An arginine projects from a helix at the binding site, offering a positive charge beside a patch of threonine, glycine and leucine. It belongs to the target, a MarR family winged helix-turn-helix transcriptional regulator from Thermodesulfobacteriota, which was paired here with a 74-residue minibinder. All structures and outcomes below were predicted by computer, and none was measured in an experiment.

Target sequence: MDGLNIESSLGFLLAKAHQRIYAQFRDLLAPHGITPAQFALLAFLWQEDGRTQTALSEKTEIDRTTLSGLLDRLQKLGLVHRRPDPADRRAWRVCLTAKGRALEKVLTPVALGVRRQVVAALAPGEYEELCRLLAKIRGSNHD

Starting binder: QSLQERLLDQARQEMRNTFGLTDDEANEIIVDVYDGADDEAVIARYSRSGGRTARARRAFRTFFQRNRLLFSVL

Folding the sequences together gives this model.
């Protein structure tokens, strides 16, 4: 058995794959004036509009202070607005504007294009298997 | 609280306690990093706060570069 090889280690491979995919996504989103972080927030809102800021923080695993700042930027871009939660007047719900909702049709092809580039580097079925394995790693939280 | 959240809280504390940033200024720097700002944009934000000496700006650059991986959340 050979000694440790950093270039074949899981941590190194994950870091380099992430850097490559992130850079592709950033570059394809840039003409639309949207960052990958902004896209992720919009994507959660496209799935379910009107989520509370707390629910978005939980879904994204971004701390509430940083999330509030990211949402401020989306609001300045005219993509979202906030309103009080009718069920809890201390909570804020984040809602898409017409412009923010319209971006789903524009930006979904961008995300699918990044996916297609990743799939092209892999054999059939490997993309789905990779995602399945990564989801296992993310979800391993016993005790 | 995750390890990532704890380390970010420590970095916020250092930005406030060592580098004299307000809470709002420290939070905006972290938001900039999440939003993909390059290092020079972040350092420029610190410099725009006014009253910063050249020594303080160099110290902040060193602090920021040392903590760069923490700010680049995986």

That arginine is the target's R73. In the starting model, the binder's second helix lay beside it, while the first helix reached the target's D63. Every change below was made in the binder, and each mutant was built from and compared with the best design so far.

## Mutant 1: R12K

R12, on the binder's first helix, formed a salt bridge with the target's D63 and a hydrogen bond to T66. With lysine there, computed binding stayed about level. K12 kept the bridge without the hydrogen bond, and the binder's L74 gained contact with the target's A37. A positive charge seemed sufficient, but the change was not kept.

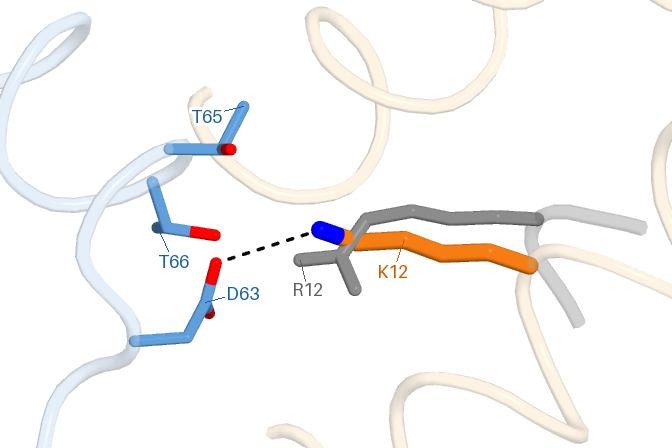
R12K beside the target's D63, T65 and T66, with the old side chain gray, the new one orange and target residues blue. Each close-up shows one of several predicted models, with close polar atoms joined by dashes; the discussion ignores those that don't recur across predictions.

## Mutant 2: I30N/G36E

The binder's I30, on helix 2, rested on the target's T66, and its loop residue G36 grazed Y22. Computed binding went down sharply, and no reliable pose emerged. Asparagine may have spoiled a nonpolar contact, or glutamate may have strained a loop suited to flexible glycine.

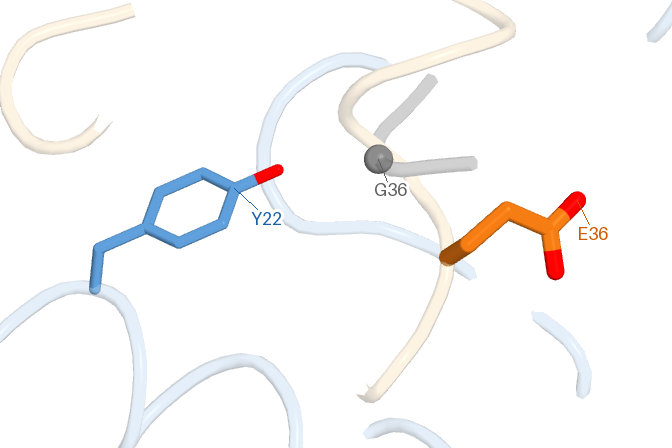
G36E near the target's Y22.

## Mutant 3: L8E/V31R

L8, on helix 1, only brushed the target's D63, whereas V31, on helix 2, nestled against the target's T66, G69, L70 and R73. This pair sent computed binding far down and left the binder's placement uncertain. Both changes plausibly brought like charges together, glutamate near D63 and arginine near R73.

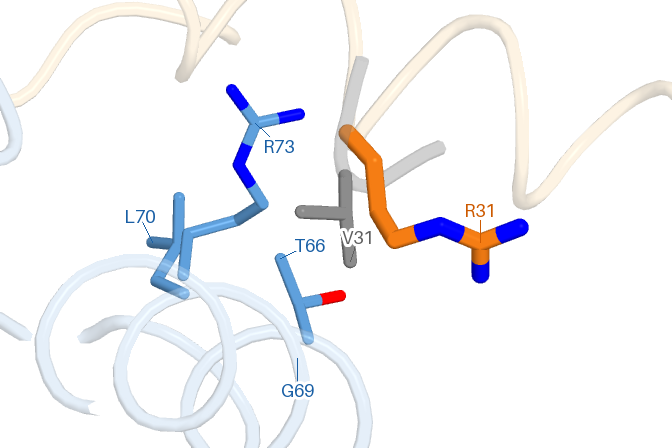
V31R against the target's T66, G69, L70 and R73.

## Mutant 4: R12A/V31I/R45H

R12 paired with the target's D63, V31 occupied the patch around G69, and R45, on helix 3, sat near the like charge of the target's R73. Computed binding went down, with no dependable pose. Any relief of repulsion from histidine was perhaps outweighed by losing the salt bridge or by crowding isoleucine into valine's space.

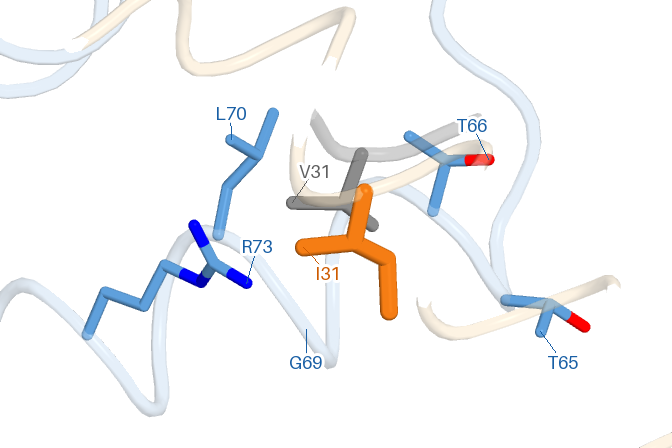
V31I among the target's T65, T66, G69, L70 and R73.

## Mutant 5: L8M/E28Y/V31A

Here the changes replaced L8 at the edge of the target's D63, E28 in its salt bridge with R73, and V31 on the neighboring patch. Down went computed binding, and the complex could not be modelled with confidence. Tyrosine lacks glutamate's charge and alanine would fill less of the patch, though neither effect was isolated.

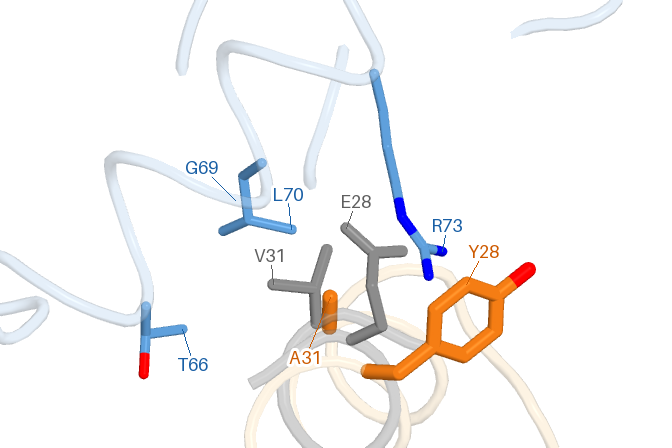
V31A and E28Y near the target's T66, G69, L70 and R73.

## Mutant 6: L8Y/D32Q/D35L

Besides L8, this mutant altered two aspartates on helix 2, both bridged to the target's R73. The binder's D35 also hydrogen-bonded to the target's T35 and Q38 and lay against L70. Computed binding went down steeply, without a trustworthy pose. Removing both negative charges probably left R73 short of partners, although the bulky tyrosine may have contributed.

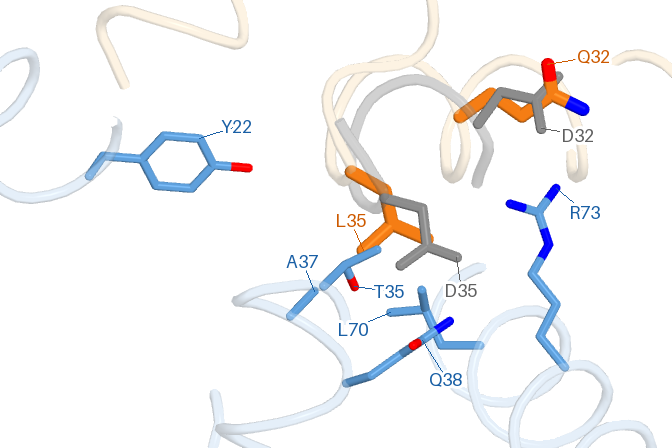
D35L and D32Q laid onto the earlier design's pose, near the target's T35, Q38, L70 and R73.

## Mutant 7: N27Y/D35S

N27, on helix 2, leaned on the target's T65, and D35 linked the target's T35, Q38 and R73. The result was a large step down in computed binding and no settled placement. Serine can hydrogen-bond, but it is short and uncharged, so it was unlikely to replace aspartate fully. The tyrosine's share was unknown.

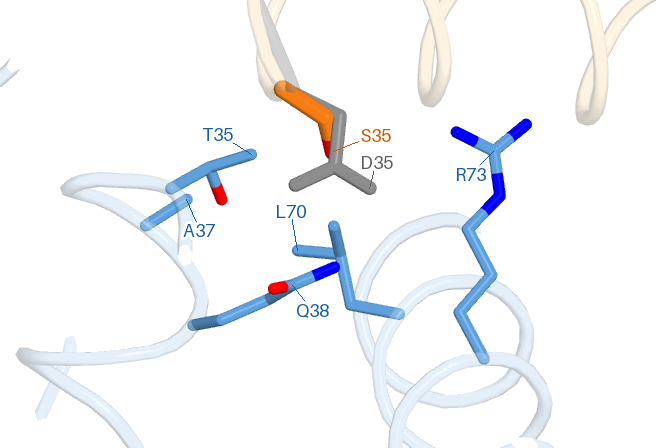
D35S laid onto the earlier design's pose, beside the target's T35, Q38, L70 and R73.

## Mutant 8: D32E

The binder's D32 formed a salt bridge with the target's R73. Lengthening it by one methylene took computed binding down, and the pose became uncertain. Since the charge was unchanged, the bridge appeared to depend on aspartate's shorter reach as well.

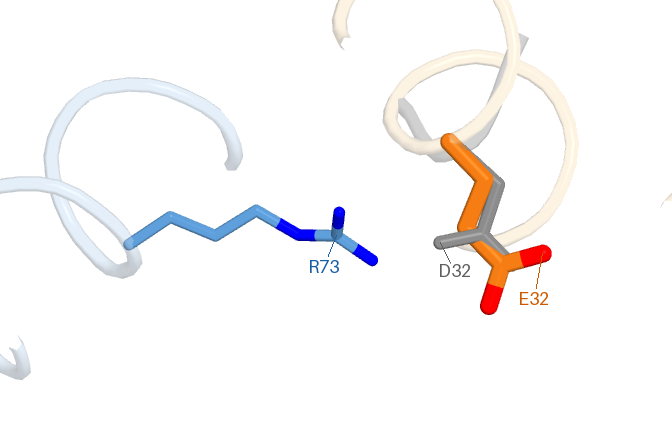
D32E next to the target's R73.

## Mutant 9: F64L

F64, on the binder's fourth helix, had no consistent contact with the target. With leucine, computed binding went up, making this the best design so far. L64 also stayed off the target, but the binder's L69 now met the target's A15 and H18, and its S72 hydrogen-bonded to H18. E28 lost its bridge to the target's R73. The smaller side chain may have let helix 4 settle differently, an indirect effect that the contacts could not establish.

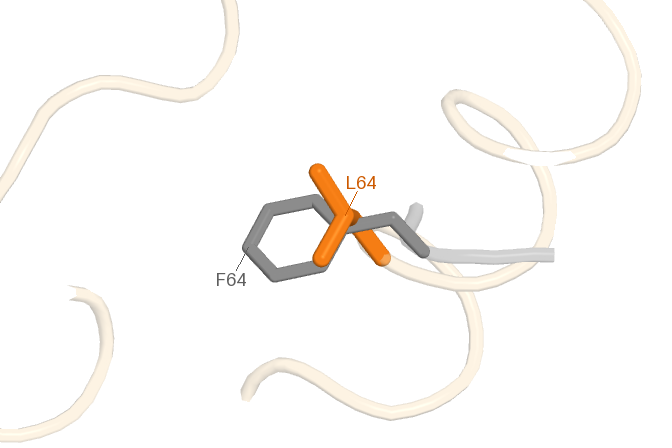
F64L with the old binder laid onto the new pose and no target residue close enough to draw.

## Mutant 10: E5Y/D35Q/G36A

E5, on helix 1, made no lasting target contact, D35 held the target's T35, Q38 and R73, and G36 skimmed Y22. Computed binding went a long way down, and no convincing pose was found. Glutamine could still offer hydrogen bonds but no salt bridge, a plausible cause that the accompanying changes left unproven.

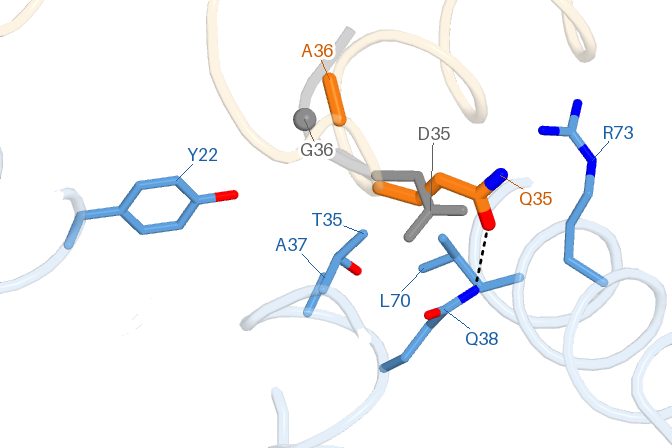
D35Q and G36A near the target's Y22, T35, Q38 and R73.

## Mutant 11: D35G

This time D35 alone was changed, removing the side chain that lay among the target's T35, Q38, L70 and R73. Computed binding went down. G35 hardly reached T35 and Q38, and the binder shifted. Its I30 and V31 left the target's T66 and its L8 left D63, while its S2 and E5 picked up E61 and I62, respectively. The aspartate apparently held helix 2 in register, consistent with the earlier mutants that replaced it.

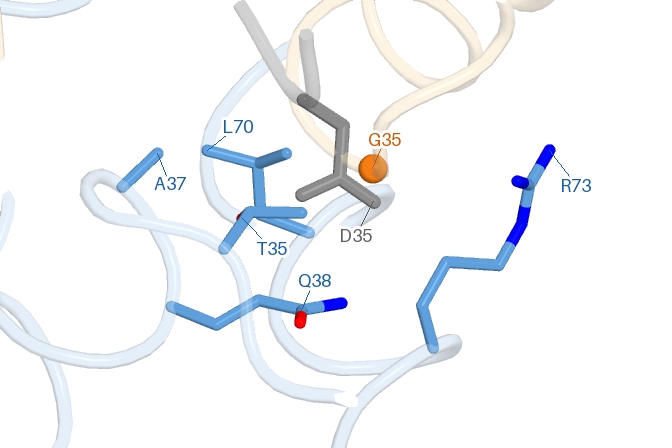
D35G beside the target's T35, Q38, L70 and R73.

## Mutant 12: R12Q/V31N/D32Y

R12 and D32 bridged to the target's D63 and R73, respectively, and V31 covered the patch around G69. Replacing all three drove computed binding far down and left no credible pose. The loss of charge pairing and the arrival of a polar amide on the patch could each have contributed.

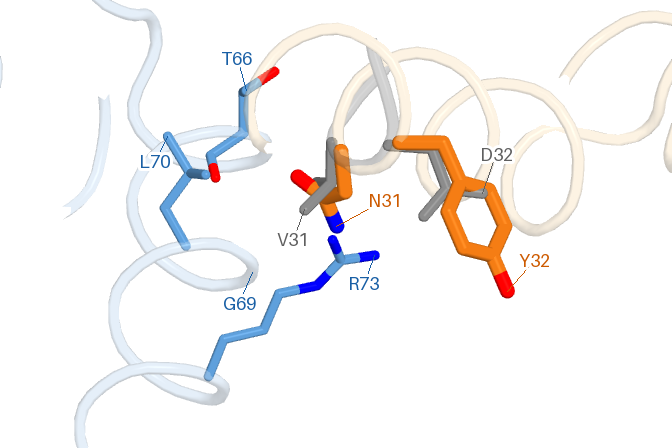
V31N and D32Y laid onto the earlier design's pose, near the target's T66, G69, L70 and R73.

## Mutant 13: E5I/Y34F/V73I

E5 had no stable partner, and Y34, on helix 2, lay on the target's I62, T66 and L70. V73, in the binder's tail, touched the target's A37, A40, T60 and I62. Computed binding went up, and all three changes were carried forward.

I5 now rested against the target's E61, I62 and D63, while the binder's L8 left D63. F34 kept the tyrosine's contacts, suggesting that the hydroxyl was dispensable. The binder's I73 traded the target's T60 for L41. Fuller nonpolar packing around I62 was a likely explanation, though no single change could be credited.

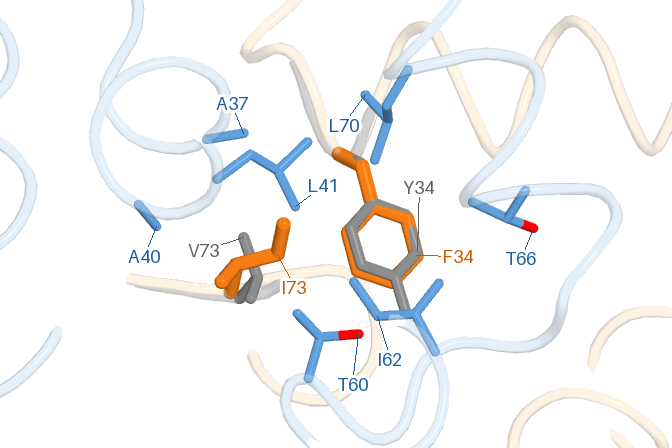
V73I and Y34F among the target's A37, A40, L41, T60, I62, T66 and L70.

## Mutant 14: R12K/F34T

R12 engaged the target's D63 and T66, and F34 spanned I62, T66 and L70. Computed binding went down heavily. The binder's T34 reached only T66, and K12 merely grazed D63 and T65. The binder's I5, I73 and L74 lost the target's I62, L41 and P36, respectively, though L8 regained D63. Because R12K alone had been neutral earlier, the likelier cause was threonine being too small and polar to replace the ring.

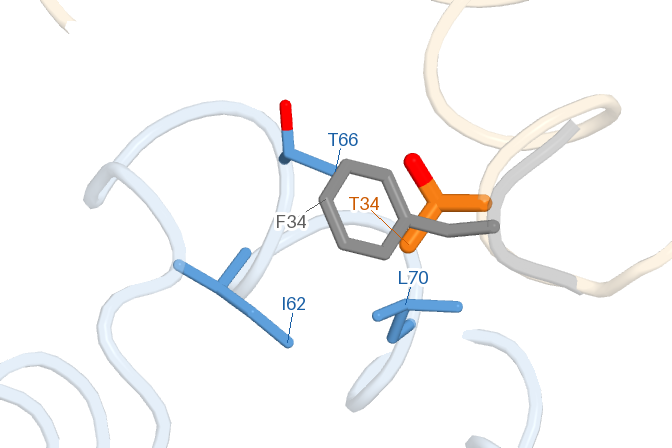
F34T facing the target's I62, T66 and L70.

## Mutant 15: F34W/L69K/L74Q

F34 covered the target's I62, T66 and L70, and the binder's L69 touched A15 and H18. The terminal L74 lay on the target's F25, P36 and A40, with its backbone hydrogen-bonded to H18. Computed binding again went down by a wide margin.

W34 kept the ring's contacts, but K69 had no regular partner and Q74 retained only the backbone bond. The pose shifted, pulling the binder's I5 off the target's E61 and I62 and bringing its R45 near the target's R73. Polar side chains probably suited the leucines' sites poorly, although the larger ring may also have displaced the binder.

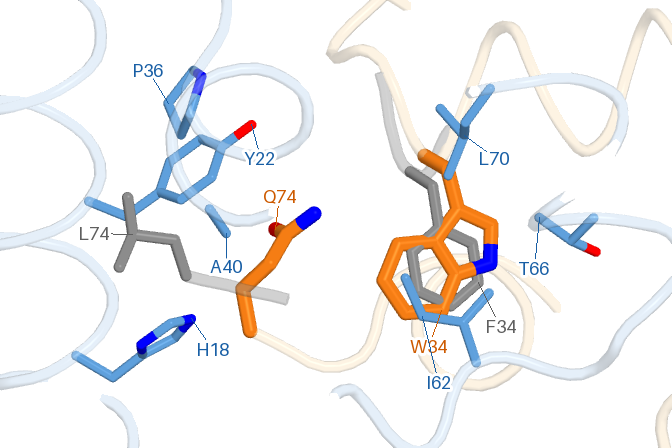
F34W and L74Q near the target's H18, Y22, P36, A40, I62, T66 and L70.

## Mutant 16: R12K/L74W

R12 was still paired with the target's D63 and T66, and L74 sat on F25, P36 and A40. Computed binding went up, so both changes entered the best design so far. K12 preserved the salt bridge and hydrogen bond. W74 kept leucine's contacts and extended to the target's I21 and Y22, though the binder's S72 lost its bond to H18. The broad indole probably filled this hydrophobic pocket better, an inference supported by R12K's earlier neutrality, although L74W was never tried alone.

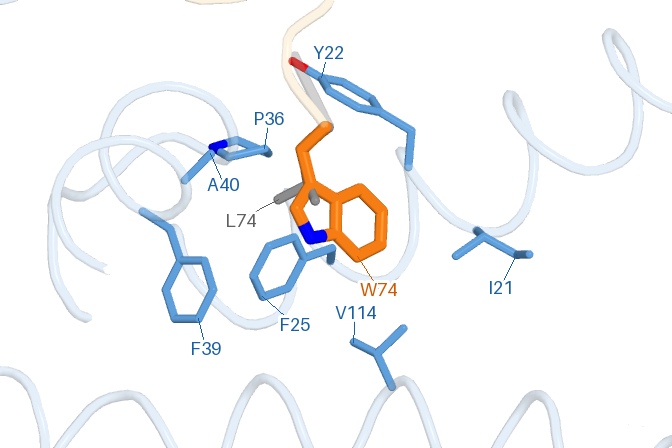
L74W among the target's I21, Y22, F25, P36, F39, A40 and V114.

## Mutant 17: R6N/L8I/D32Q

On helix 1, R6 had no persistent target contact and L8 now rested on the target's I62, while D32 on helix 2 still bridged to R73. Computed binding went down markedly. N6 stayed clear of the target, and I8 and Q32 made only glancing contacts. The binder's D35 stopped packing against the target's T35, and its L69 left H18. Losing the salt bridge fitted the other results at position 32, but isoleucine's branched shape may also have mattered.

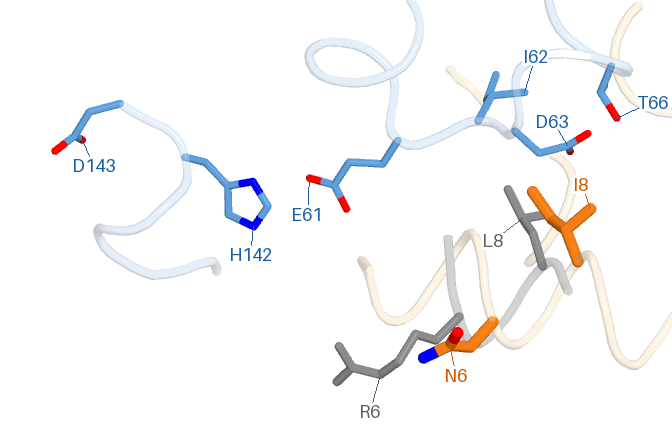
L8I and R6N with the target's E61, I62, D63, T66, H142 and D143.

## The resulting binder

Mutant 16 was the best overall, carrying E5I/R12K/Y34F/F64L/V73I/L74W. Its computed binding was far above that of the start, and its interface was predicted with confidence.

Final binder: QSLQIRLLDQAKQEMRNTFGLTDDEANEIIVDVFDGADDEAVIARYSRSGGRTARARRAFRTFLQRNRLLFSIW

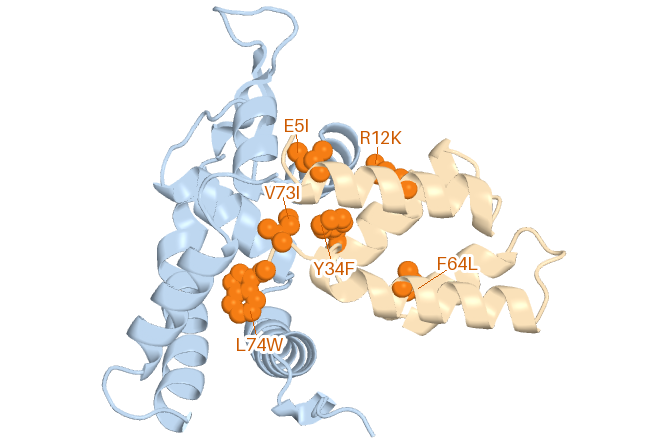
The whole final complex, with the target pale blue, the binder pale orange and side chains that differ from the start as orange spheres.

## What the predictions favor

The predictions favor aspartates at binder positions 32 and 35, both paired with the target's R73, with the latter also hydrogen-bonding to T35 and Q38. Nearby, they favor a compact valine at binder position 31 over the target's G69, and a phenylalanine ring at 34 across I62, T66 and L70. On helix 1, either lysine or arginine at 12 can meet the target's D63, while isoleucine at 5 and leucine at 8 cover I62.

Toward the binder's end, the models prefer leucine at 64, away from the interface, and leucine at 69 against the target's A15 and H18. Isoleucine at 73 suits the target's A37, A40, L41 and I62, and tryptophan at 74 suits the pocket lined by I21, Y22, F25, P36 and A40.

They argue against lengthening D32 or removing the charge of either aspartate. With less certainty, because those changes came in groups, they also disfavor replacing V31, shrinking the ring at 34, and putting polar side chains at binder positions 69 and 74.